# Tuning a nanobody against an actinomycete anti-sigma factor

The surface covered by this nanobody was a largely helical patch on an anti-sigma factor from Actinomycetes. It mixed acidic side chains with aromatic and aliphatic ones and extended into a neighbouring loop. All structures and binding outcomes described here came from computation rather than experiment.

Target sequence: MSDDITGGPDADADETHGTDEIDGVSIELSNDEALVLFEWLAHRDEAGDLPLEDAAEQRVLSDIHAGLEIALEDALSPEYAELLAAARKNVRDAPQ

Starting nanobody: EVQLVESGGGLVQAGGSLRLSCVASGISLSRYLTAWYRQPPGNERDWVATIGREKTKYADSVKGRFTVSRDNAKNTLYLQMNSLEPEDTATYYCWDRYYKIWGQGTLVTVSS

Residues are numbered sequentially along each chain, not by an antibody convention. In the starting model, the binder's first complementarity-determining region (CDR1) met target Phe38 and Glu46. CDR2 lay along target Ser62, Ala66, Glu69, Ile70 and Leu76, while CDR3 reached target His43, Glu46, Ala75 and Tyr80. At each step, a script mutated the working design, meaning the best design up to that point.

## Step 1. Y32K, R53L and Y98R

In the Y32K, R53L and Y98R variant, the binder's predicted hold on the target was stronger. In CDR1, binder Tyr32 had made no lasting contact, whereas Lys32 formed a salt bridge with target Glu46. In CDR3, binder Arg98 bridged to the same glutamate and kept the tyrosine's contact with target His43. In CDR2, binder Leu53 gave up a hydrogen bond to target Ser62 but settled against His65, Ala66 and Glu69.

Positive charge beside an acidic residue plausibly helped, although no mutation could be credited individually. All three were carried forward.

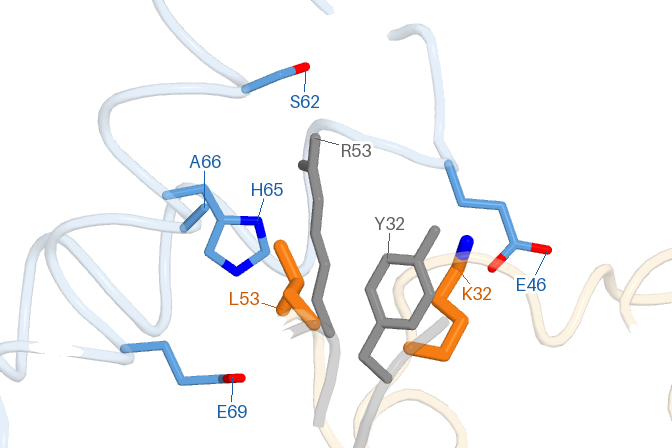
R53L and Y32K near target Glu46, Ser62, His65, Ala66 and Glu69, with old side chains gray, new ones orange and target residues blue. Throughout, dashed lines are the polar contacts of just the one model drawn; the text goes by what most predictions agree on, which may be fewer bonds.

## Step 2. L33Y, G52P and K57Y

Following L33Y, G52P and K57Y, the binder was predicted to bind far more weakly. Binder Leu33 in CDR1 and Lys57 in CDR2 had rested against target Leu76, while binder Gly52 in CDR2 had grazed Glu69 and Leu76. The variant could not be placed reliably, so its contacts were unknown. Proline may have distorted CDR2, but either tyrosine could also have contributed. The mutations were discarded.

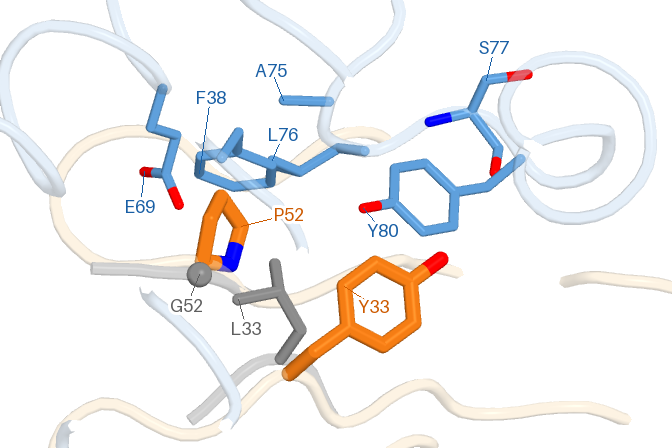
L33Y and G52P laid onto the earlier design's pose, near target Phe38, Glu69 and Leu76.

## Step 3. R97W

Once R97W was introduced, the nanobody became a much weaker binder in the prediction. Binder Arg97 in CDR3 had hydrogen-bonded to the backbone of target Ala75 and lain against Tyr80. No dependable complex emerged with tryptophan, whose rigid rings probably could not imitate arginine's long, flexible reach. Arginine was retained.

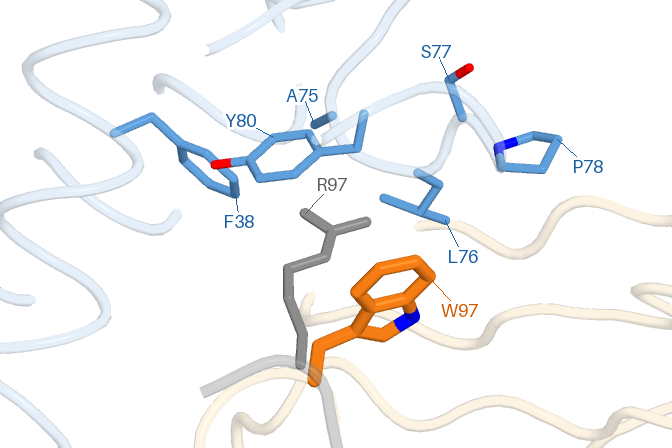
R97W beside target Phe38, Ala75, Leu76 and Tyr80.

## Step 4. R97K

Predicted affinity with R97K showed a large decline from the working design. Binder Lys97 still touched target Tyr80 and even gained a salt bridge with Glu39, but it lost the hydrogen bond to the Ala75 backbone. Positive charge alone therefore seemed insufficient, and arginine's flat, hydrogen-bonding guanidinium group was the likelier requirement. The mutation was rejected.

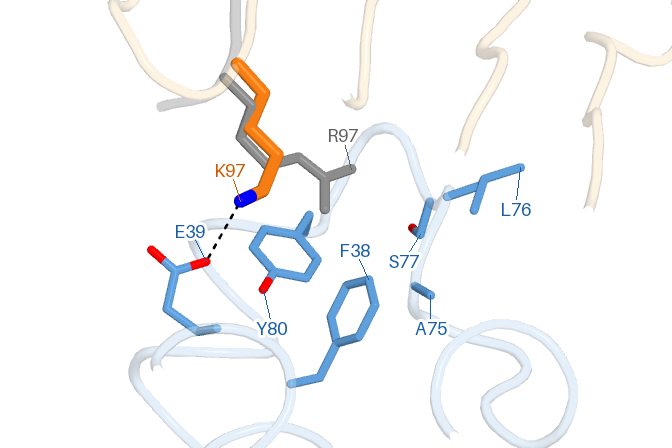
R97K among target Phe38, Glu39, Ala75 and Tyr80.

## Step 5. G52N

For the G52N variant, binding was expected to decrease sharply. Binder Gly52 had made only glancing contact with target Glu69 and Leu76, yet replacing it left no trustworthy model of the complex. Together with step 2, this suggested that the position lacked room for a side chain or needed a backbone shape favored by glycine. Glycine stayed.

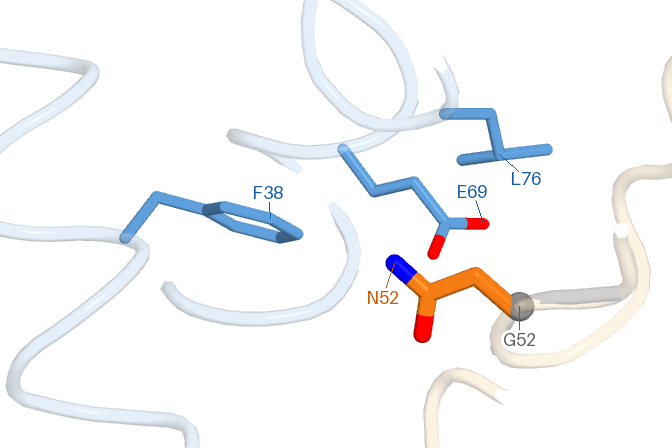
G52N laid onto the earlier design's pose, near target Phe38, Glu69 and Leu76.

## Step 6. I27L, T50S and K57R

In the I27L, T50S and K57R variant, the modelled hold on the target was much weaker. Binder Ile27 in CDR1 had no persistent target contact, but Thr50 and Lys57 in CDR2 both leaned on target Leu76. The variant's position was too uncertain to interpret. Losing threonine's methyl group or enlarging lysine's tip may have disturbed the fit around that leucine. Conservative as they looked, the mutations were dropped.

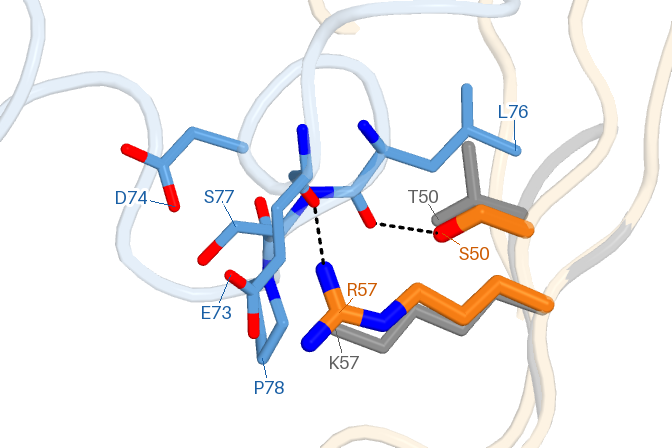
K57R and T50S near target Glu73, Asp74, Leu76 and Pro78.

## Step 7. R31S, E54Q and R98M

Following R31S, E54Q and R98M, the binder was predicted to bind more weakly. In the working design, binder Arg31 in CDR1 formed a salt bridge with target Asp45, which serine only brushed. Binder Met98 lay against target Ala42, His43 and Glu46 but could not replace arginine's salt bridge. In CDR2, binder Gln54 largely reproduced the glutamate's contacts.

Losing both charge pairs was the likeliest cause, despite a new hydrogen bond from binder Tyr99 to target Glu46. None of the mutations was kept.

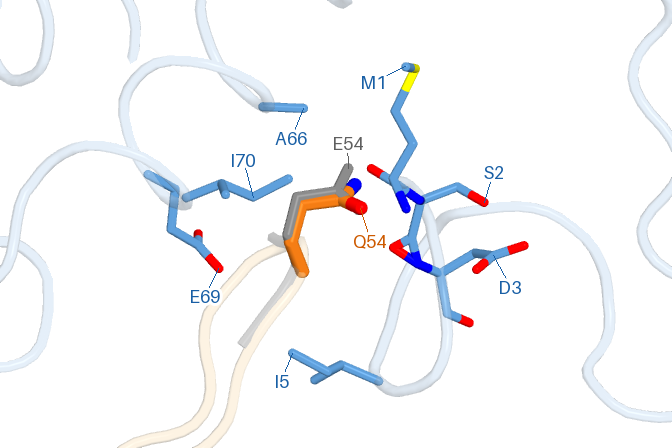
E54Q near target Ala66, Glu69 and Ile70, with the old binder laid onto the new pose.

## Step 8. S28G, K55Y and R98N

Once S28G, K55Y and R98N were introduced, the nanobody was predicted to be a far weaker binder. Binder Ser28 in CDR1 had made no regular contact. Binder Lys55 in CDR2, however, had hydrogen-bonded with target Glu69 and touched Ile70, and binder Arg98 had paired with Glu46. No credible arrangement was found for the variant. Removing two positive charges from an acidic interface was a plausible cause, and the working design stood.

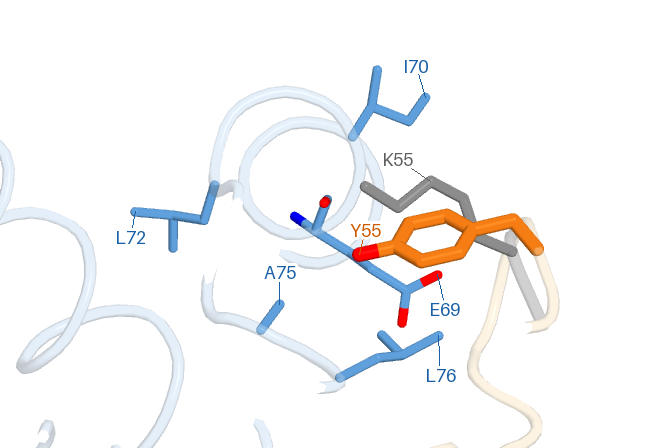
K55Y laid onto the earlier design's pose, near target Glu69, Ile70 and Leu76.

## Step 9. L33Y

With L33Y alone, predicted affinity improved over the working design. Binder Leu33 had touched target Leu76. Tyrosine kept that contact, extended to Phe38, His65 and Glu69, and hydrogen-bonded to the last two. Its ring apparently suited the nonpolar part of this site while its hydroxyl satisfied the polar part.

L33Y was carried forward. The loss in step 2 now pointed to G52P or K57Y, showing how companion mutations could hide a useful one.

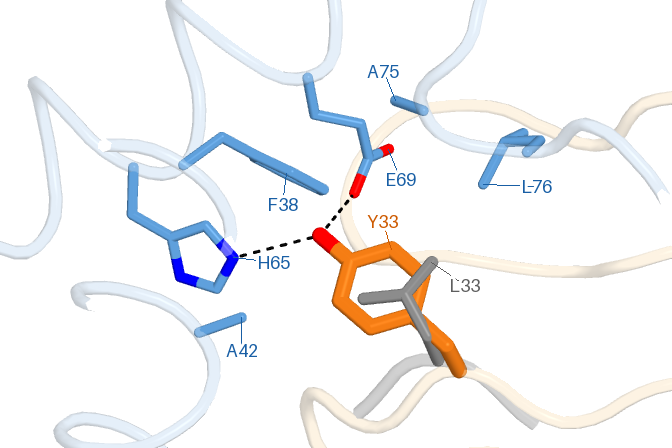
L33Y among target Phe38, His65, Glu69 and Leu76.

## Step 10. E54V

For the E54V variant, binding was expected to stay about level with the working design. Binder Glu54 had touched target Ala66 and Ile70, whereas valine touched Glu69 and Ile70. Both hydrogen-bonded to Glu69 through their own backbone, which may explain why such different side chains fared alike. The mutation was not adopted at this step.

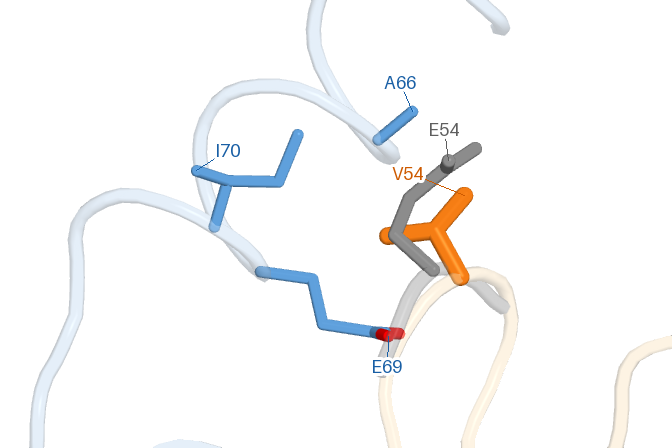
E54V beside target Ala66, Glu69 and Ile70.

## Step 11. T34M, E54V and Y99L

In the T34M, E54V and Y99L variant, the predicted hold on the target was stronger. Binder Val54 behaved as in step 10. Binder position 34 in CDR1 made no consistent contact as threonine or methionine, and Leu99 in CDR3 lost the tyrosine's faint touch on target Glu46.

The contacts did not explain the gain. Since E54V alone had been neutral, the other mutations or the combination presumably mattered, perhaps by shaping the loops. All three entered the working design.

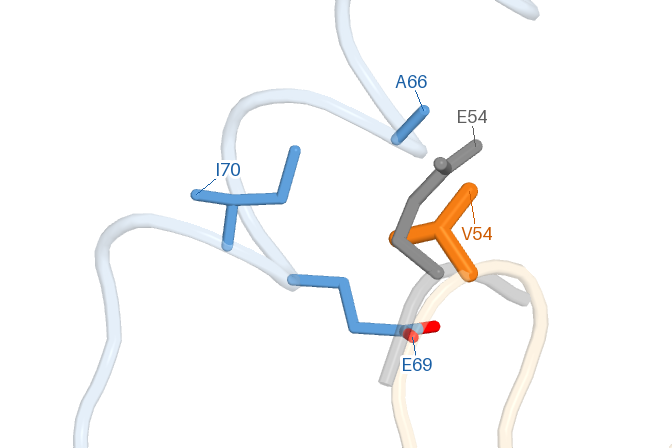
E54V with target Ala66, Glu69 and Ile70.

## Step 12. R31K

Following R31K, the binder was predicted to bind about as strongly as before. Binder Lys31, like arginine, lay against target Asp45 and formed a salt bridge with it. Unlike position 97, this site seemed content with either positive side chain. With nothing gained, Arg31 remained.

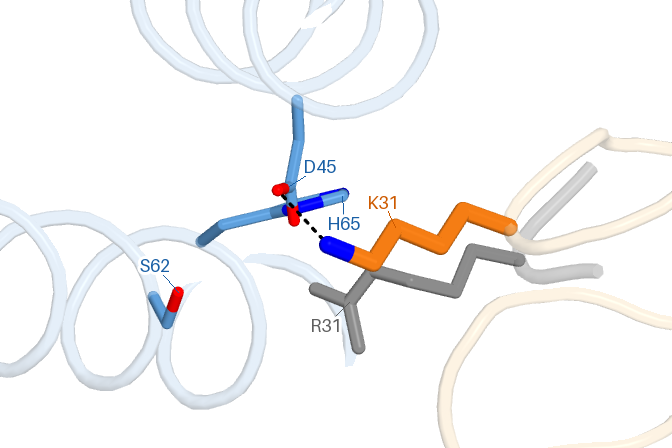
R31K near target Asp45, Ser62 and His65.

## Step 13. K32R, Y33L and V54G

Once K32R, Y33L and V54G were introduced, the nanobody became a much weaker binder in the model. Binder Arg32 preserved the salt bridge with target Glu46. Binder Leu33 still touched target Phe38 and Leu76 but lost the hydrogen bonds to His65 and Glu69. Binder Gly54 kept its backbone bond while losing valine's side-chain contacts with target Glu69 and Ile70.

Reversing the gain of step 9 probably contributed, and glycine may have added to the cost. The set was rejected.

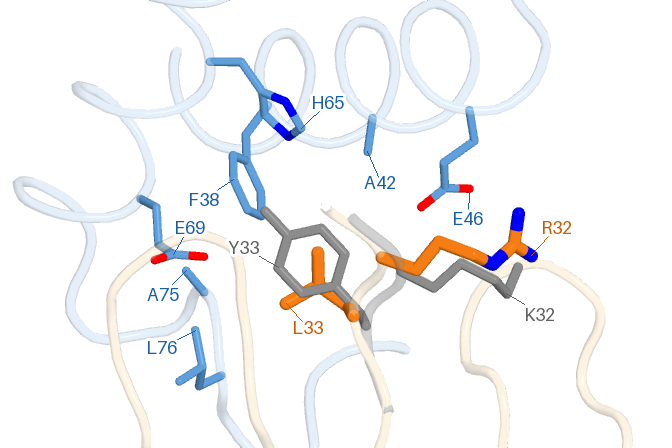
Y33L and K32R near target Phe38, Glu46, His65, Glu69 and Leu76.

## Step 14. Y33F, T50D and R97T

Predicted affinity with Y33F, T50D and R97T fell far below that of the working design. The complex could not be modelled with confidence, but each mutation was a plausible liability. Binder Phe33 lacked the hydroxyl that had bonded to target His65 and Glu69. Binder Asp50 put a charge where threonine had met target Leu76, and binder Thr97 was probably too short to reach Ala75. None was retained.

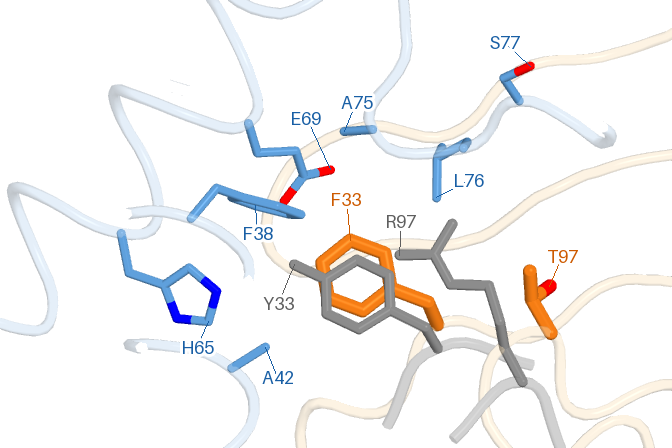
Y33F and R97T near target Phe38, His65, Glu69 and Ala75.

## Step 15. K32R

For K32R alone, binding was expected to remain roughly level. Binder Arg32 made the same close contact and salt bridge with target Glu46 as lysine, suggesting that either positive residue served. This also pointed to Y33L and V54G as the likelier sources of the loss in step 13. Lys32 was kept.

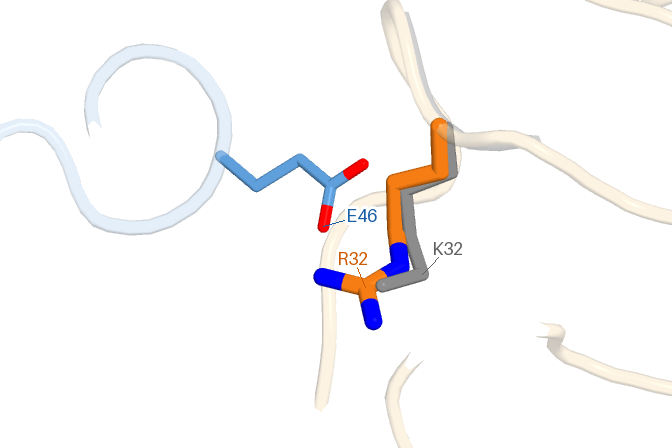
K32R beside target Glu46.

## Step 16. K32P, L53A and R97N

In the K32P, L53A and R97N variant, the computed hold on the target was far weaker. Binder Pro32 lost the salt bridge with target Glu46, and binder Asn97 no longer engaged Ala75 or Tyr80. Binder Ala53 kept its backbone bond to target Glu69 but lost leucine's contact with His65. Extra contacts from binder Tyr33 and Val54 apparently could not compensate, and the mutations were discarded.

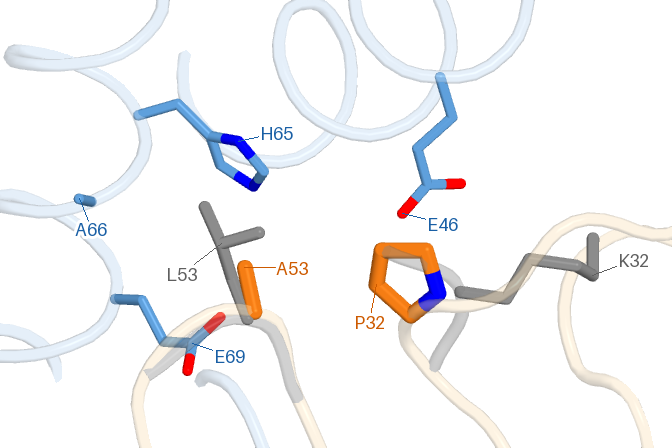
L53A and K32P near target Glu46, His65, Ala66 and Glu69.

## Step 17. G52W, V54A and R98H

Following G52W, V54A and R98H, the binder was predicted to bind much more weakly. No reliable complex was obtained. Tryptophan put great bulk at binder position 52, where smaller replacements had already fared poorly, and alanine shortened the side chain facing target Ile70. Binder His98, mostly uncharged at neutral pH, was unlikely to maintain arginine's salt bridges with target Glu39 and Glu46. The working design was unchanged.

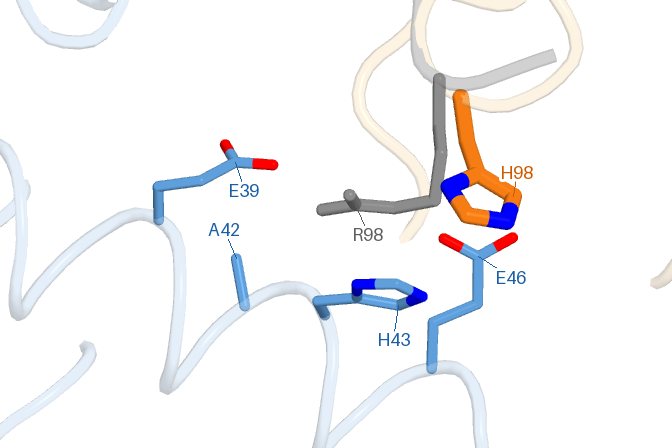
R98H laid onto the earlier design's pose, near target Glu39, Ala42, His43 and Glu46.

## The resulting design

The best design overall was that of step 11, carrying Y32K, L33Y, T34M, R53L, E54V, Y98R and Y99L. Its interface was modelled with confidence, and it was predicted to bind far better than the starting nanobody.

Final sequence: EVQLVESGGGLVQAGGSLRLSCVASGISLSRKYMAWYRQPPGNERDWVATIGLVKTKYADSVKGRFTVSRDNAKNTLYLQMNSLEPEDTATYYCWDRRLKIWGQGTLVTVSS

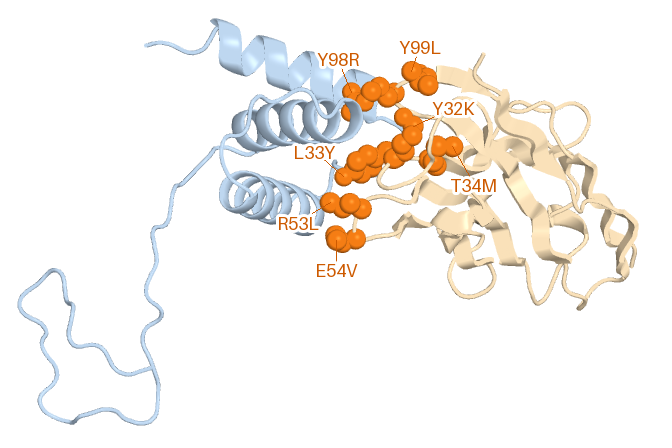
The whole final complex, with the target pale blue, the binder pale orange and side chains that differ from the start as orange spheres.

## What the predictions favored for this target

The predictions favored positive side chains at binder positions 31, 32 and 98, facing target Asp45, Glu46 and Glu39. Lysine and arginine served equally at 31 and 32. Binder position 97 called specifically for arginine, reaching the target Ala75 backbone and Tyr80. Position 33 favored tyrosine, with its ring against target Phe38 and Leu76 and its hydroxyl toward His65 and Glu69.

In CDR2, the favored arrangement kept glycine at 52 and backbone hydrogen bonds from positions 53 to 55 to target Glu69. Position 54 accepted glutamate or valine. Binder Thr50 and Lys57 covered target Leu76, and framework Trp47 met Pro78, although their individual contributions were never isolated.

The changes to avoid, by these predictions, were replacing binder Gly52 or Arg97, returning Tyr33 to leucine, and stripping positive charge from the residues facing the target's acidic side chains.